How can a small protein cover a surface where oily and aromatic side chains lie beside charged loops? That is the problem posed by this site on the thioredoxin domain protein from Profftella: a binder must shield nonpolar groups from water without stranding polar ones.

Target sequence: MTFLKLNKNNKNNLKLAILQKKWIIACLCARWCDNCRKYKINFFKLSQRYLKYYFVWIDIEDQYHIIGDFDINNFPTLLIQYGNKVLFFGEVESKISLTEFIFNNIYQKNKELNSNFLLEKENKFWQKNIELSFRLNKNYL

Starting minibinder, 83 residues: MTIEEKRRIAEAVAARLRELGYRVEILGVPPEPSESGEQVMAYAILPGGFAYPVKLVMRTPDEAFEQILEKVRRREEQRRRLQ

Folding the sequences together gives this model.
Amino acid sequence: MTFLKLNKNNKNNLKLAILQKKWIIACLCARWCDNCRKYKINFFKLSQRYLKYYFVWIDIEDQYHIIGDFDINNFPTLLIQYGNKVLFFGEVESKISLTEFIFNNIYQKNKELNSNFLLEKENKFWQKNIELSFRLNKNYL
Amino acid sequence: MTIEEKRRIAEAVAARLRELGYRVEILGVPPEPSESGEQVMAYAILPGGFAYPVKLVMRTPDEAFEQILEKVRRREEQRRRLQ
């Protein structure tokens, strides 16, 4: 099992998982969002079925500094990384089957697409600014 | 809607975005509809953003294209604000 609700005490666990080039499946949500409450239960259950992924729950109300200036209008929002490489950042629905479909397809396609499209220099801005280890290291002076 | 119809719509939308100058890959076309019964697909689109999962709330390629284009433009605006 690898499920982590991000907080100030376990940030280094997430940094280590990224350095170890694990698959990171992160969800950004808010406590006030009804869709997030249902989704969280199923997201946790999903983490118990997929032991090869590092599942991360990010409550934006608690982890506001990680989000920074991002304009996230809808929750749940899914962020997928392979190590420090951002492969997906976007809104999903509360039905967990969409999330499961997305990360399985990205896992499969990463072996085919990773070299050219999702990691290329045209994405340098997004890769630098969305990537979780970057956000965790920013310290927000 | 059949999986093949979804794929045709996904490719048509991707083609139109490419005509506007975006680089587009279809990440997947889920067989299951959304919670509300709407068709869904997932795209990766540049430069407007890194990846865009988009629900197809409409049945026509034109409607799907407009919804995706709106999301792409919103992400481009966000990028400009962050630079």
């Amino acid at each position: 099992m690898t499920f982590l609700k991000l907080n100030k005490n376990n940030k280094n666990n997430l940094k280590l998982a990224i350095l170890q080039k694990k698959w990171i499946i992160a969800c950004l949500c808010a406590r006030w969002c009804d869709n997030c409450r249902k989704y969280k239960i199923n997201f946790f259950k999903l983490s118990q079925r997929y032991l090869k992924y590092y599942f991360v729950w990010i409550d934006i109300e608690d982890q506001y500094h990680i989000i920074g200036d991002f304009d996230i209008n809808n929750f749940p929002t899914l962020l997928i990384q392979y190590g420090n490489k951002v492969l997906f950042f976007g809104e999903v629905e509360s039905k967990i089957s969409l999330t499961e479909f997305i990360f399985n397809n990205i896992y499969q396609k990463n072996k085919e697409l990773n070299s050219n499209f999702l990691l290329e220099k045209e994405n340098k801005f997004w890769q630098k600014n969305i990537e979780l280890s970057f956000r965790l290291n920013k310290n927000y002076l | 809607m059949t999986i093949e119809e979804k794929r045709r719509i996904a490719e048509a939308v991707a083609a139109r975005l490419r005509e506007l100058g975006y680089r587009v890959e279809i990440l997947g076309v889920p067989p299951e509809p959304s919670e509300s019964g709407e068709q869904v697909m997932a795209y990766a689109i540049l430069p407007g953003g890194f990846a865009y999962p988009v629900k197809l709330v409409m049945r026509t390629p034109d409607e799907a294209f407009e919804q995706i284009l709106e999301k792409v433009r919103r992400r481009e605006e966000q990028r400009r604000r962050l630079q």

All structures and binding effects here are computed predictions, and experiments might show something different. Each mutant is made from, and compared with, the best binder so far, called the reference.

What does P33I do in a binder loop?

Result: It is predicted to boost binding greatly and becomes the reference. Pro33 made a backbone hydrogen bond to target Lys95, whereas Ile33 rests against target Leu98. The binder shifts, its Tyr43 meeting target Phe88 and its Gly49 pairing backbones with target Phe89. Both the nonpolar contact and the new seating may contribute.

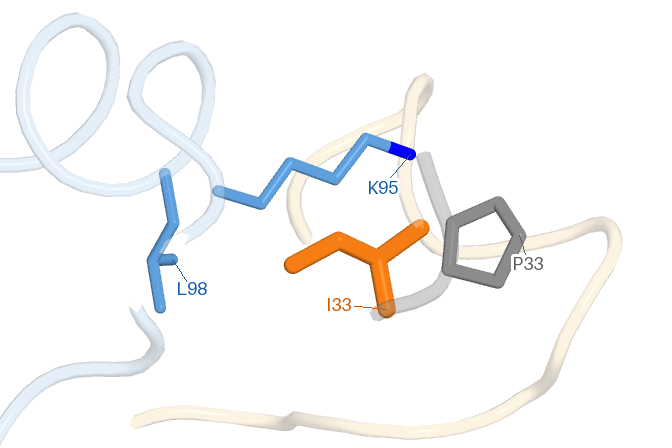
P33I beside Lys95 and Leu98, with the old side chain gray, the new one orange and target residues blue. In every panel, a dashed line is a polar contact in that particular model; the text counts only contacts that most of the models share.

How do E25M in the first strand, E35D in a loop, and R74Q and R75M in the second helix fare together?

Result: Predicted binding is sharply diminished. Met25 reaches target Lys109 and Leu113, but both arginines' polar links to target Asp71 vanish. Position 35 trades a salt bridge with target Lys95 for a like-charged neighbor, target Glu93, and the binder's Gly49 pairing breaks. No single mutation can be blamed.

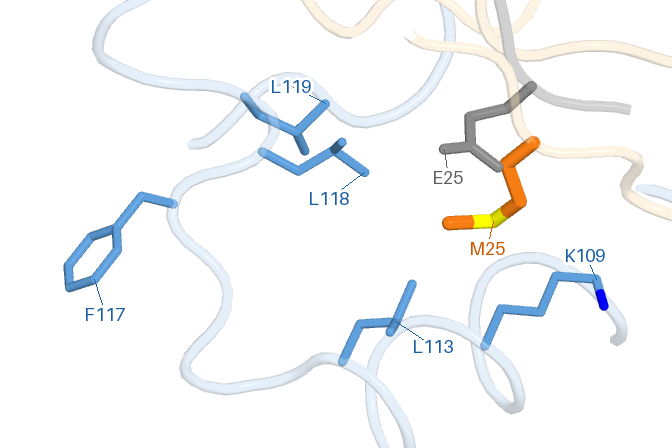
E25M near target Lys109, Leu113 and Phe117.

What follows from the loop mutation P30Y?

Result: The mutant is predicted to diminish binding greatly. Tyrosine touches target Leu98 and Phe101 just as proline did, but binder Tyr43 and Gly49 lose their hold on target Phe88 and Phe89. Proline's rigid ring may set a loop shape that seats the rest of the binder.

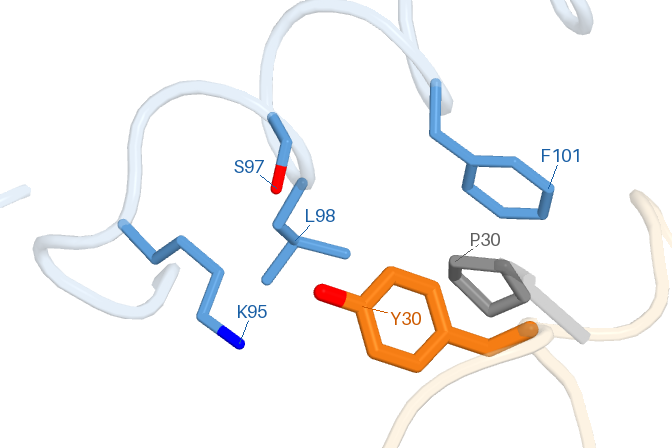
P30Y near target Leu98 and Phe101.

What about L56G, in the loop after the third strand?

Result: A boost in binding is predicted, and Gly56 is carried forward. Neither residue has a lasting target contact. Elsewhere, binder Gly48 gains a backbone hydrogen bond to target Gln127, while binder Leu82 leaves target Asp69. The contacts offer no clear explanation.

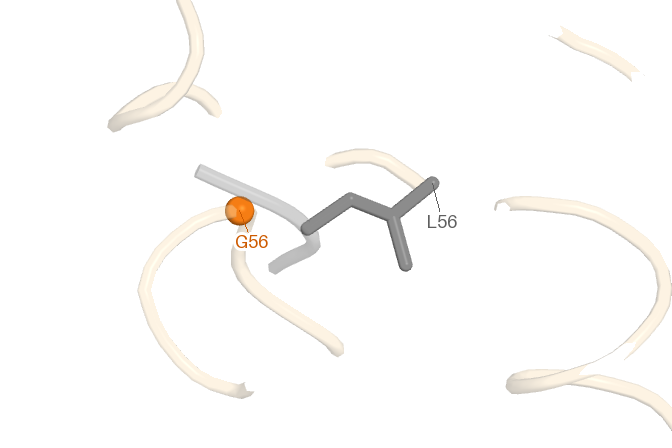
L56G, with no target residue close enough to draw.

What if G28V in the first strand joins S36G and Q39P in a loop and L82R in the second helix?

Result: Together they are predicted to boost binding, and all four enter the reference. Leu82 lay against target Phe125; Arg82 instead lies along target Asp69 and hydrogen-bonds to its backbone, despite target Arg135 nearby. Val28 only grazes target Phe101, and positions 36 and 39 make no steady contact, but binder Ile33 and Ser34 gain hydrogen bonds to target Ser97 and Glu93. The credit cannot be divided.

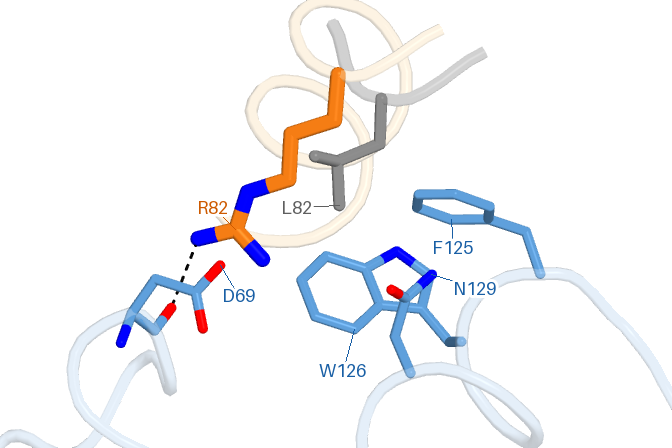
L82R near target Asp69, Phe125 and Trp126.

Does removing a loop charge with E35Q matter?

Result: Predicted binding is essentially unchanged, so the reference stands. Glu35 had no stable partner in this reference, and glutamine merely brushes target Lys95.

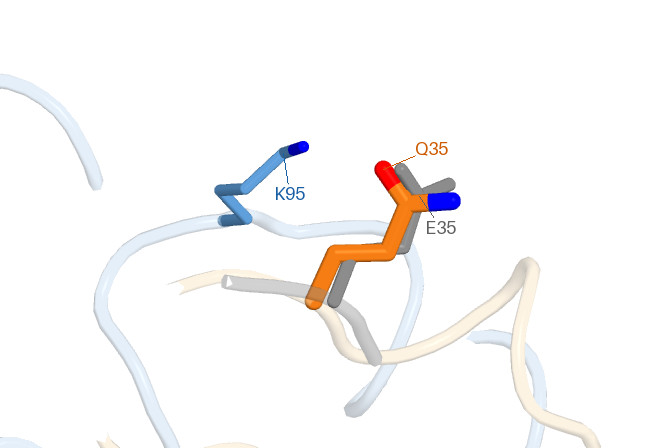
E35Q beside target Lys95.

What comes of P47Y in a loop, G49I and A51Q in the third strand, and Q78M in the second helix?

Result: This set is predicted to diminish binding severely. Binder Gly49 and Ala51 had both paired with the backbone of target Phe89, and larger side chains may obstruct that close approach. The mutant cannot be placed reliably, so its contacts are unknown.

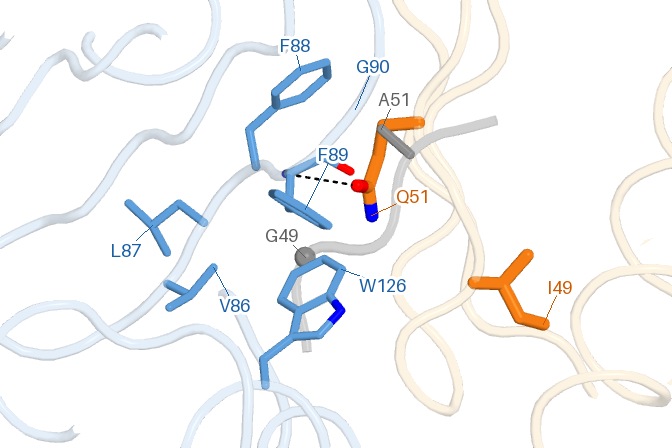
A51Q and G49I by target Phe88, Phe89 and Trp126.

And E25F in the first strand, with R23F, G48N and Q83W in loops?

Result: Binding is expected to diminish greatly. Phe25 finds target Ile106 and Phe117, where glutamate had no steady partner, but the other new residues make little contact. The binder moves, losing its Gly49 pairing and the contact of its Phe50 with target Trp126. Added hydrophobic surface apparently fails to compensate.

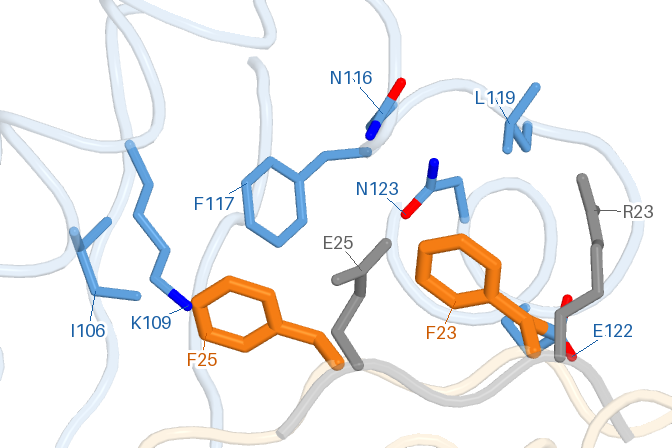
R23F and E25F near target Ile106, Phe117, Glu122 and Asn123.

How does the loop respond to V40I?

Result: Modelled binding holds about level, and Val40 stays. Isoleucine keeps valine's contact with target Leu98 and adds target Val92 and Glu93, but binder Tyr43 loses touch with that leucine. The changes may offset each other.

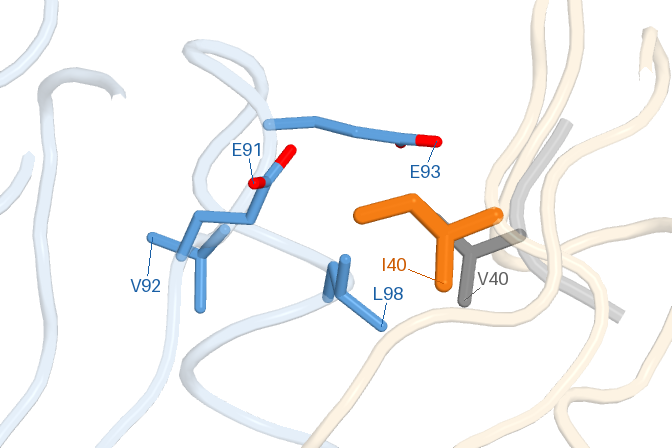
V40I among target Val92, Glu93 and Leu98.

What does Q83H do at the binder's end?

Result: It makes no appreciable difference to predicted binding and is not kept. Histidine, like glutamine, only skims target Phe125.

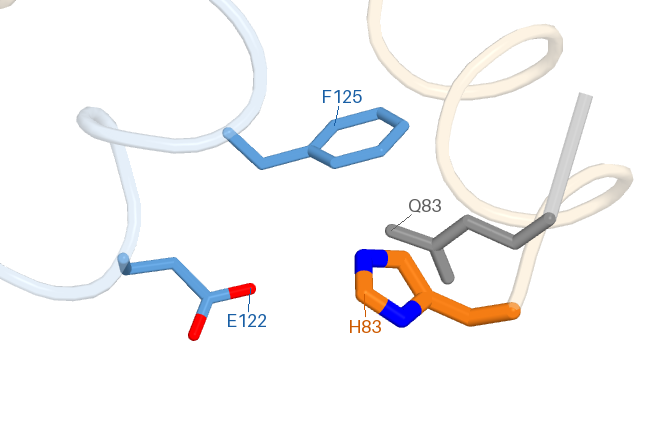
Q83H near target Glu122 and Phe125.

How do the strand mutations L27M and G49Y combine with P30K in a loop and R75H in the second helix?

Result: They are predicted to diminish binding heavily. Met27 remains on the target helix, but position 30 leaves target Phe101 and position 75 loses its hydrogen bond to target Asp71. In the shifted complex, Tyr49 bonds to target Trp126 instead of Phe89. Any of these losses could matter.

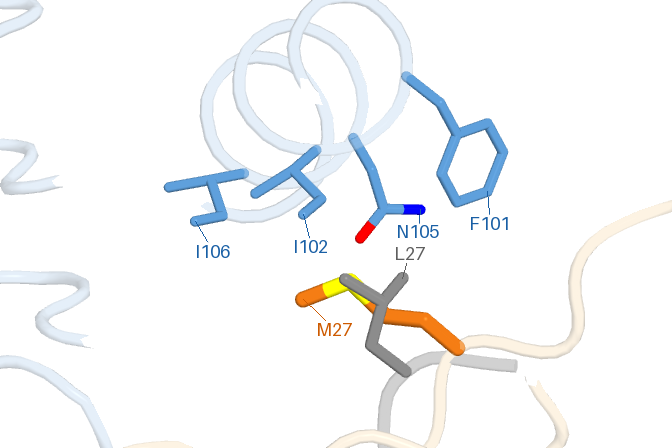
L27M against target Phe101, Ile102, Asn105 and Ile106.

What does the helix mutation Q78M do alone?

Result: Predicted binding stays much the same, and the reference is retained. Methionine lies against target Asp71 as glutamine did. This suggests that the earlier set containing Q78M suffered from its other mutations, or from their combination.

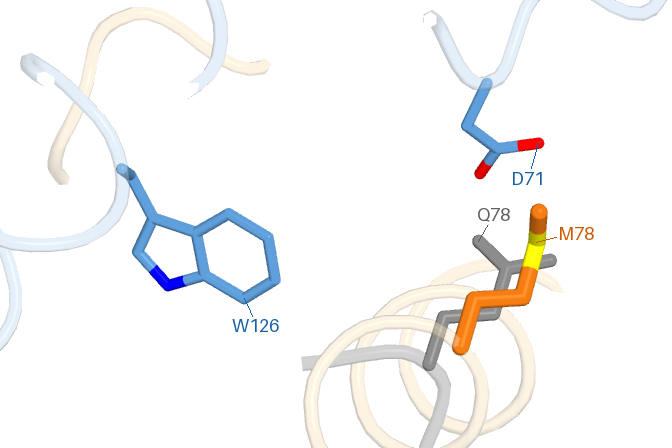
Q78M near target Asp71 and Trp126.

And a positive charge there, Q78R?

Result: The prediction is again neutral, so Gln78 remains. Arginine keeps the contact with target Asp71 and adds a hydrogen bond to the backbone of target Asp69. Such a bond may gain little over bonding to water.

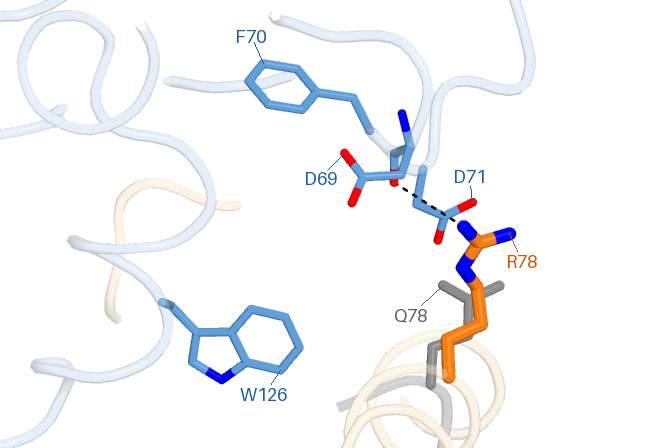
Q78R beside target Asp69 and Asp71.

What happens with L27W in the first strand, V29I and I33S in a loop, and R75V in the second helix?

Result: The combination is predicted to diminish binding. Trp27 leaves leucine's partners for target Phe88, Ile106, Lys109 and Leu118, while Ile29 adds target Phe101. Ser33 replaces packing against target Leu98 with a backbone hydrogen bond, and Val75 loses arginine's bond to target Asp71. Their separate effects are unresolved.

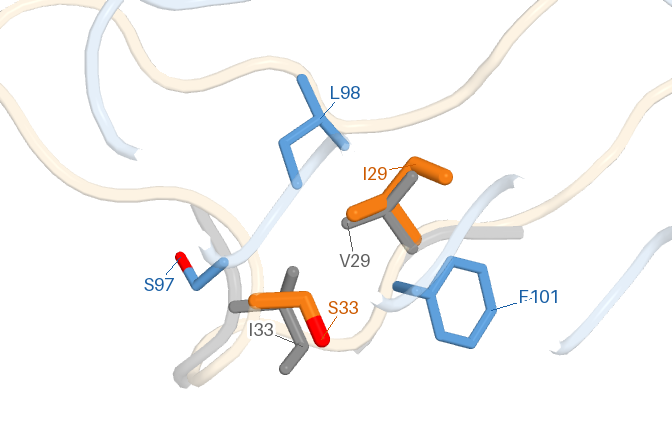
I33S and V29I by target Ser97, Leu98 and Phe101.

What is the effect of L27D in the first strand?

Result: Predicted binding diminishes steeply. Leucine nestled against target Phe101, Ile102 and Asn105, and no dependable arrangement emerges with aspartate. Burying a short, charged side chain on this largely oily patch is probably costly.

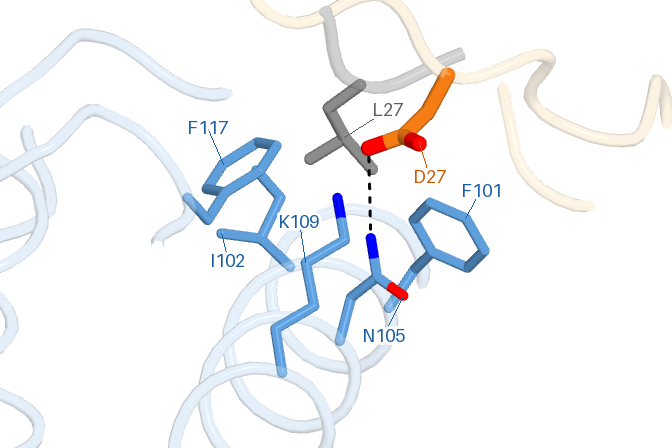
L27D near target Phe101, Ile102 and Asn105.

How does Y43L fare in the second strand?

Result: It is predicted to diminish binding greatly. Tyrosine spanned target Phe88, Leu98 and Ile102 and hydrogen-bonded to the backbone of target Glu91. Leucine scarcely reaches Phe88, and the binder shifts and loses its Gly49 pairing. Hydrophobicity alone seems insufficient without tyrosine's reach or hydroxyl.

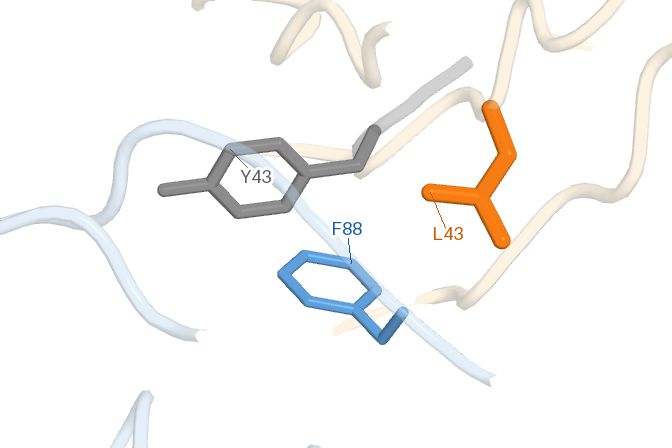
Y43L near target Phe88, with the old binder laid onto the new pose.

What does P30L do in the loop?

Result: Binding is greatly diminished in the prediction. Proline rested on target Phe101, while the leucine mutant has no trustworthy placement. As with tyrosine, and lysine in a combined mutant, losing proline's backbone constraint may be the cause.

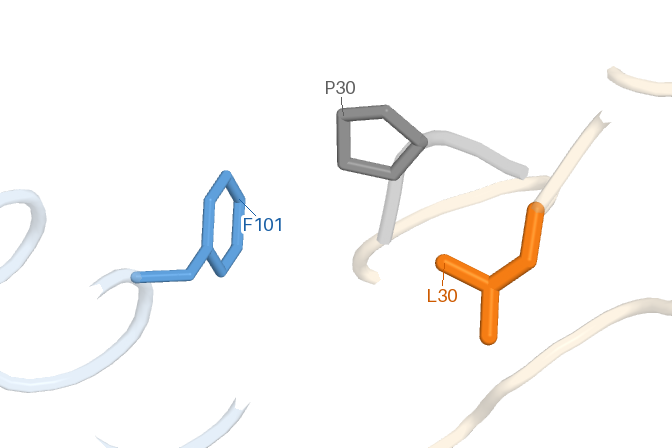
P30L beside target Phe101.

The best design overall carries G28V, P33I, S36G, Q39P, L56G and L82R, and is predicted to bind far better than the start.

Final sequence: MTIEEKRRIAEAVAARLRELGYRVEILVVPPEISEGGEPVMAYAILPGGFAYPVKGVMRTPDEAFEQILEKVRRREEQRRRRQ

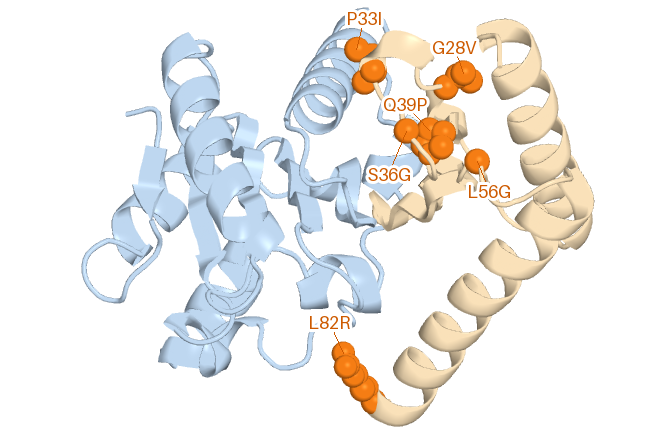
The final complex, with the target pale blue, the binder pale orange and side chains that differ from the start as orange spheres.

What, then, does this target want from a binder?

The predictions favor nonpolar cover for target Leu98, Phe101 and Ile102, supplied by binder Leu27, a rigid Pro30 and Ile33. Binder Tyr43 joins that patch to target Phe88 with an aromatic ring and adds a hydrogen bond. Small residues at binder positions 49 and 51 appear to suit backbone pairing with target Phe89, while Phe50 between them meets target Trp126 and Ile130. Along the binder's second helix, Arg75 and Arg82 offer long hydrogen-bond donors to the target's acidic loop at Asp71 and Asp69, though neither was tested alone.

The predictions disfavor aspartate at binder position 27, replacing Pro30, shortening Tyr43, and combinations that put bulk at positions 49 and 51. The single mutations tried at positions 35, 40, 78 and 83 are tolerated without gain, so an extra contact need not improve predicted binding.